Side-chain swaps in a minibinder against an HU family DNA-binding protein

The target is an HU family DNA-binding protein from Acidithiobacillus ferriphilus. Its site combines helices bearing arginines and nonpolar side chains, a largely hydrophobic set of strands, and neighbouring loops. The binder is a 92-residue miniprotein. All structures here are computer models, and every binding outcome is predicted from them rather than measured.

Target sequence: MDILTRTATESQAETRRPPSKRLIRRYAMESGVTHSEAARIIRGVTLAIRSEIQSGQTVRLTGIGTFQIAEIDGAPRIMFWPTRKSGE

Starting binder: SSEEDADEFLESFLEAMKELGLSEKTALMVLIEIPGELLEEVLGPTEEIEEIADDFIEALDNGPNSSESLREIFRSFVKAFERNGIYFNFEQ

Folding the sequences together gives this model.
């Protein structure tokens, strides 16, 4: 599964924080795509994550694992369950 | 221990991202960006979260490529978030 599968949303103005320029440059270099394509791909991942958060603060990233976001005693926590470590 | 669990998580994550064709540095940079975005959705925007992410991405970009240095950077990243009230739970 390519984690960078395109998401087709045009309302990208709601994302205030741009992805890191260093990440974009490094990804573009490694993947052989332009900086514009890399930025679009990485932003698409961010939008996919935000879509998952609306469904209960659980984020499934196919091929990577599942992030679960919870608030415990007033503090946010991130729990991560990698895709395959045990229980195969 | 939380450091052993963080190391195990990082190892699993880097292995998964390597299967997708990403170098360890790029994979860790992606990891730093993604949880930062999640926390901003939960807490709202904060300059400290953005600064933490930017600092660690810069350190990765400029630093050595060794697995030991990557573990040290990731552990420092986790601790920096904990100092700002954000806790990672790596239980499996």

Each mutant is built on the reference, the best design so far, and compared with it. Swaps always refer to the binder.

L43Y/Y87W leaves predicted binding about the same. In the binder's second helix, Tyr43 rests against target Pro76 as leucine does. In its strand, Trp87 keeps the contact with target Arg77 and the backbone hydrogen bond to Ile78, while also reaching Ala75 and bonding to the Pro76 backbone. The added contacts bring no clear benefit, and the starting design remains the reference.

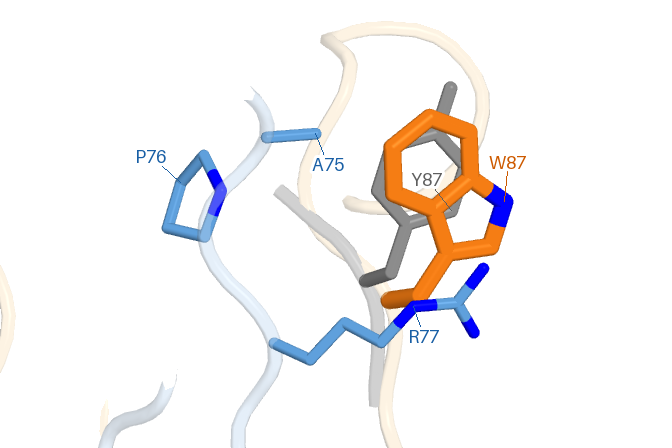
Y87W beside target Ala75, Pro76 and Arg77, with the old side chain in gray, the new one in orange and target residues in blue. The close-ups each come from a single predicted structure, whose polar contacts are dashed; a bond that most other predictions lack is treated as absent in the text.

A16L/L38E is predicted to bind more weakly and is dropped. Ala16, in the binder's first helix, only grazes target Gly63 and Ile64, whereas Leu38, in the second, sits among target Ile49, Ile53, Val59, Phe67 and Ile69. The mutant cannot be placed reliably. Burying a charge in that greasy pocket is a plausible cause, although the larger residue at 16 may contribute.

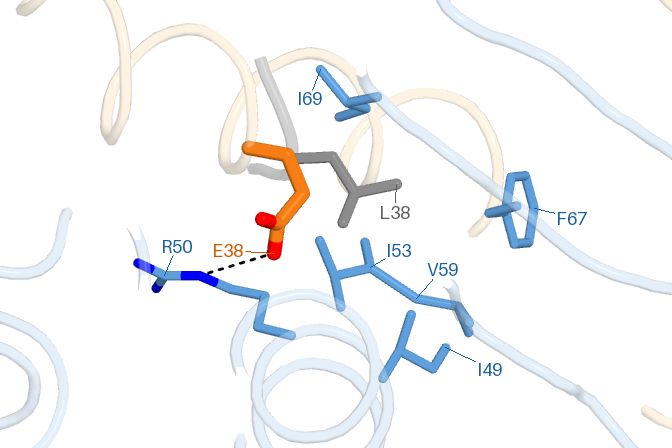
L38E with target Ile49, Arg50, Ile53, Val59, Phe67 and Ile69.

With L31Q, the modelled interaction gets weaker, so the leucine stays. This second-helix residue makes only marginal contact with target Phe67, and the mutant has no dependable binding arrangement. So small a contact explains little; the leucine may instead support the binder's own fold.

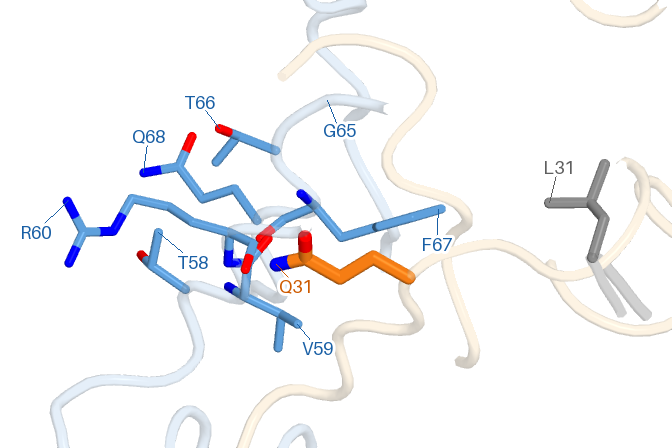
L31Q laid onto the earlier design's pose, near target Val59, Arg60, Thr66 and Phe67.

V30L is expected to be a stronger binder and becomes the reference. Val30, in the second helix, lies against target Leu23, while the leucine only brushes Leu23 and Val45. A longer nonpolar side chain could suit this surface, and leucine favors helices more than valine does, but the contacts themselves do not explain the gain.

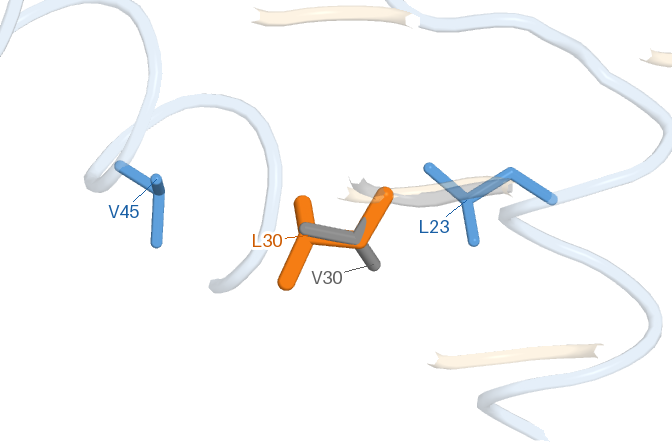
V30L with target Leu23 and Val45.

F13W/T26Q is predicted to bind far more weakly and is discarded. In the reference, first-helix Phe13 touches target Ile64, and second-helix Thr26 meets target Tyr27 and hydrogen-bonds to Glu30. Both replacements are larger and might crowd these sites, but the mutant's placement is too uncertain to show this, and neither swap can be singled out.

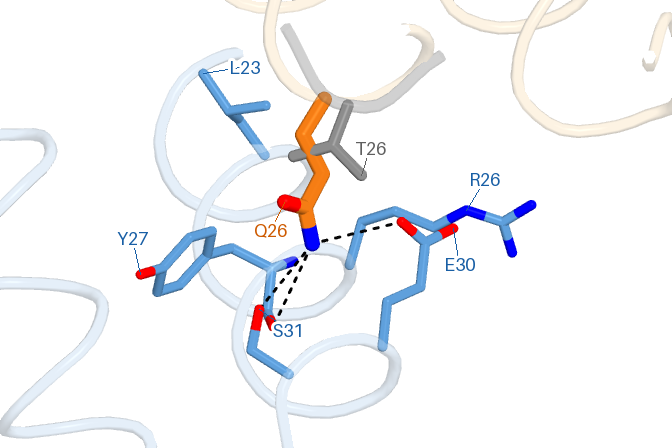
T26Q with target Leu23, Arg26, Tyr27, Glu30 and Ser31.

M29Y also makes the modelled interaction much weaker, and the methionine is retained. From the second helix, Met29 lies along target Leu23 and Arg26. With tyrosine, no trustworthy complex emerges. A rigid ring may be unable to follow a surface that flexible methionine accommodates.

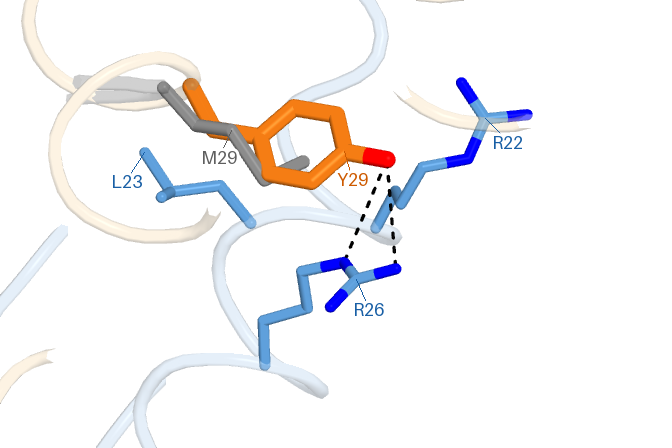
M29Y with target Arg22, Leu23 and Arg26.

F9Y is predicted to bind more tightly and is carried forward. Phe9, in the first helix, contacts target Phe67, Phe80 and Pro82. Tyrosine gives up Phe67 but keeps the other two and hydrogen-bonds to the backbone of target Ile64. The hydroxyl probably adds a polar anchor while preserving most of the aromatic fit, though contacts also shift elsewhere.

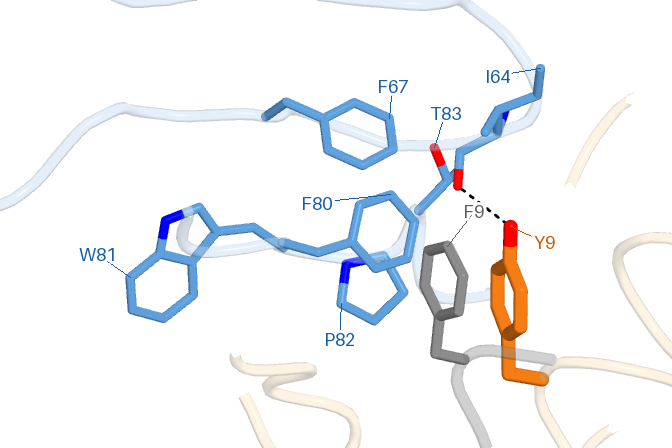
F9Y with target Ile64, Phe67, Phe80 and Pro82.

For E37N/D54E the modelled interaction gets stronger, and both swaps enter the reference. In the second helix, Asn37 keeps the glutamate's contact with target Thr46 but loses its salt bridge to Arg50. In the third, Asp54 has no steady partner, whereas the longer Glu54 hydrogen-bonds to target Ser20 and forms a salt bridge with Arg22. That extra reach could outweigh the lost bridge, but the swaps are not tested separately.

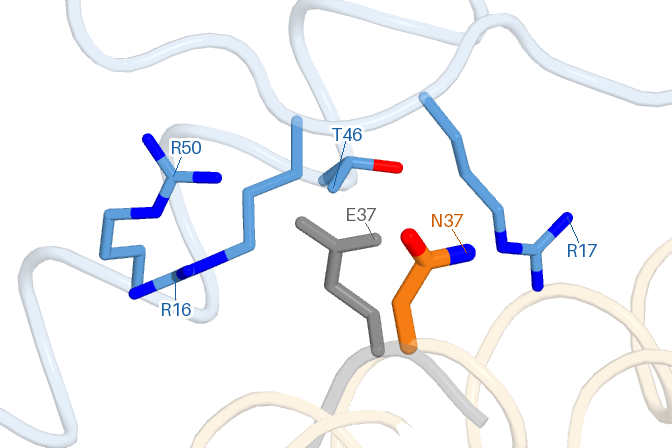
E37N with target Arg16, Arg17, Thr46 and Arg50.

E33R is expected to be a much weaker binder and is set aside. Glu33, in the second helix, touches target Pro19 and Leu23. Arginine retains only Leu23, and the salt bridge from binder Glu54 to target Arg22 disappears. A long, positive side chain is probably unwelcome so near the target's arginine-rich loop.

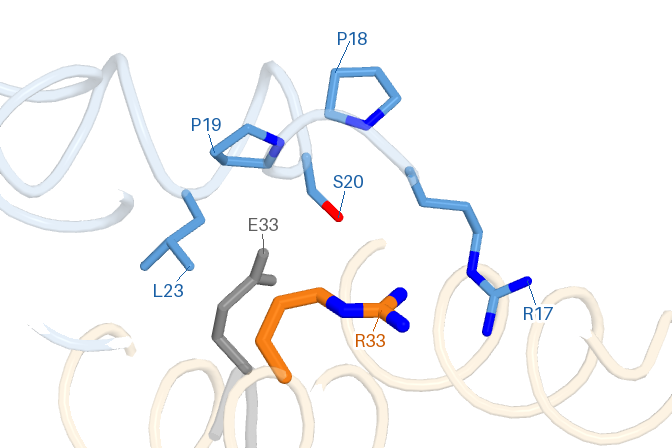
E33R with target Arg17, Pro18, Pro19, Ser20 and Leu23.

E58K/I86F is predicted to bind more tightly and takes over as the reference. In the third helix, Lys58 replaces a salt bridge to target Arg22 with a close approach of like charges. In the strand, Ile86 touches only target Ile78, while Phe86 also reaches Phe67 and Phe80. Fuller aromatic packing may more than pay for the repulsion, although neither swap's effect is isolated.

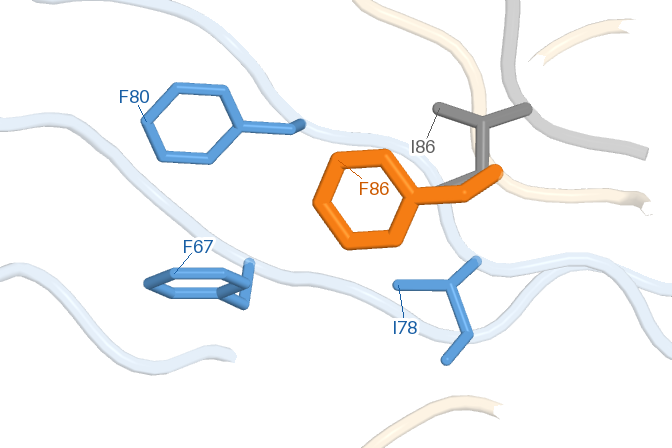
I86F with target Phe67, Ile78 and Phe80.

T26V/L43F weakens the modelled interaction sharply and is not kept. Val26 still meets target Arg26 and Tyr27, but lacks the hydroxyl that bonds to Glu30, and the backbone hydrogen bond from binder Ser23 to that glutamate also goes. Phe43 contacts target Pro76 as leucine does. Since the earlier mutant carrying Tyr43 shows little change, the lost polar anchor is the likelier cause, though this is unproven.

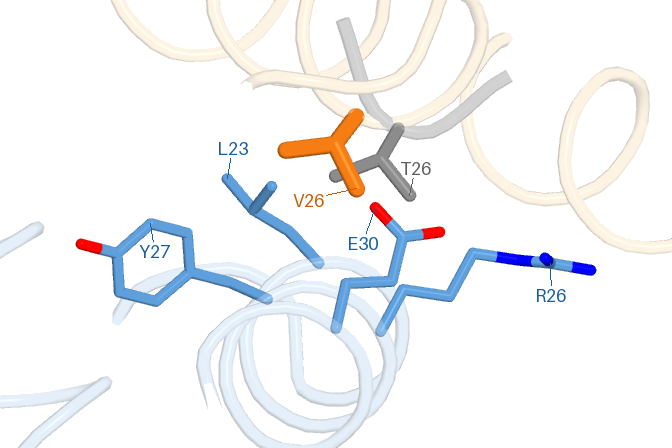
T26V with target Leu23, Arg26, Tyr27 and Glu30.

V42W is predicted to bind much more weakly, so valine remains. From the second helix, Val42 contacts target Gln54, Ile69 and Ile78. Tryptophan trades Gln54 for Ile53 and Pro76, while binder Leu38 loses target Thr46 and Ile78, and binder Leu30 loses Tyr27. The bulky ring appears to disturb the seating of the helix.

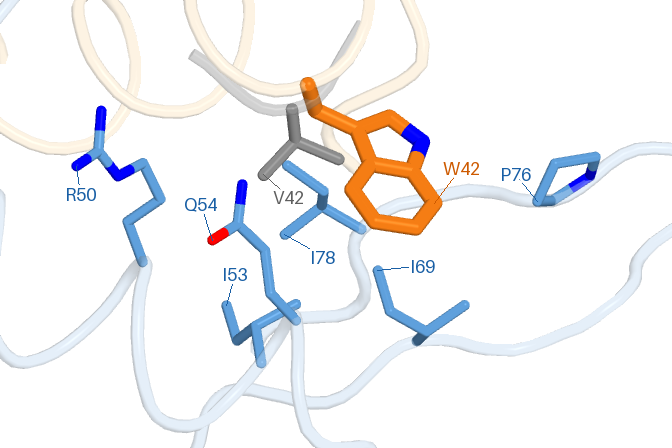
V42W with target Arg50, Ile53, Gln54, Ile69, Pro76 and Ile78.

E50D is expected to be a weaker binder and is rejected. Glu50, in the third helix, lies against target Arg17; aspartate keeps that contact and adds a salt bridge. The local contacts therefore do not explain the decline. Binder Leu38 does lose target Ile78, and aspartate's poorer fit to helices could matter.

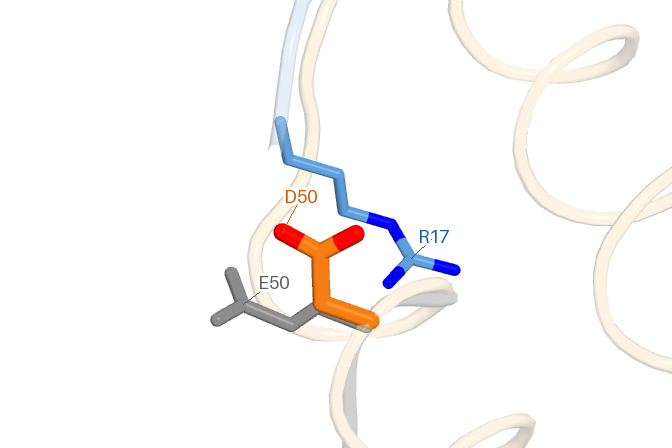
E50D with target Arg17.

With E19K, predicted binding is weaker and the reference stands. Neither side chain at this first-helix position contacts the target steadily, yet binder Leu38 loses target Ile53 and Ile78, and binder Val42 loses Gln54. Any effect is presumably indirect, perhaps through reduced attraction to a positively charged target.

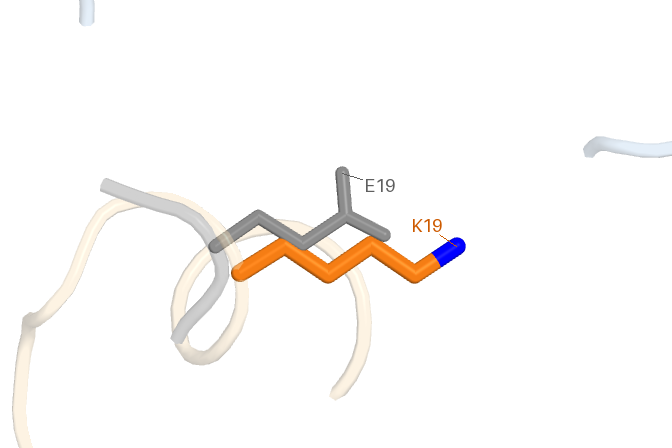
E19K, with no target residue close enough to be drawn.

E19K/L38A is predicted to bind far more weakly and is also dropped. Lys19 again has no steady partner. Leu38 spans target Thr46, Ile49, Arg50, Ile53, Phe67 and Ile78, but alanine reaches only Phe67, and binder Tyr9 and Met17 lose contacts too. The decline exceeds that of E19K alone, suggesting that emptying this pocket carries its own cost.

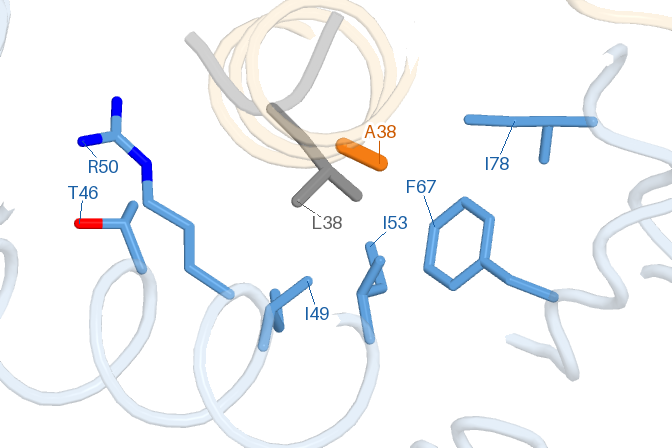
L38A with target Thr46, Ile49, Arg50, Ile53, Phe67 and Ile78.

E40D leaves the modelled interaction essentially unchanged and is not adopted. Glu40, in the second helix, forms a salt bridge with target Arg17, while the shorter aspartate just skims Arg16 and Arg17. This bridge seems to contribute little.

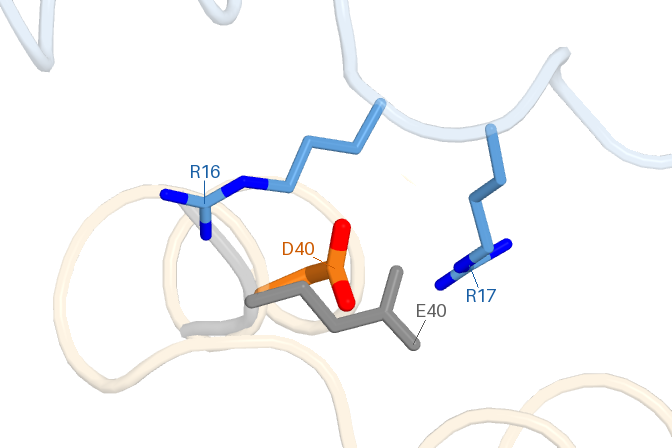
E40D with target Arg16 and Arg17.

The best design overall carries F9Y/V30L/E37N/D54E/E58K/I86F. It is predicted to bind far more tightly than the starting design, and its interface is modelled with confidence.

Final binder: SSEEDADEYLESFLEAMKELGLSEKTALMLLIEIPGNLLEEVLGPTEEIEEIAEDFIKALDNGPNSSESLREIFRSFVKAFERNGFYFNFEQ

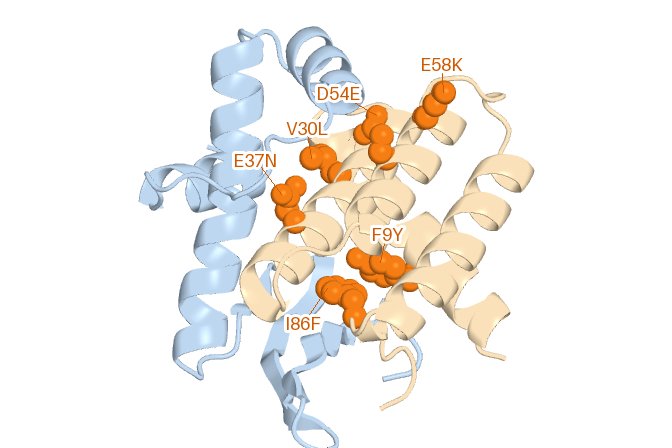
The final complex, with the target in pale blue, the binder in pale orange and side chains that differ from the start as orange spheres.

The predictions favor a closely fitted hydrophobic centre: binder Leu38 in the pocket around target Ile49, Ile53 and Phe67, compact Val42 beside it, and Met29 and Leu30 against target Leu23. On the target's strands they favor binder Tyr9, which combines a ring with a hydrogen bond, and a design with Phe86, whose strand pairs with the backbone of target Ile78 and Phe80. At the edges, the favored design keeps binder Ser23 and Thr26 bonded to target Glu30, and acidic Glu54 and Asp61 facing target Arg22, although individual salt bridges are an unreliable guide. The predictions argue against shrinking or charging binder position 38, large rings at 29 or 42, positive charge at 19 or 33, glutamine at 31 and aspartate at 50.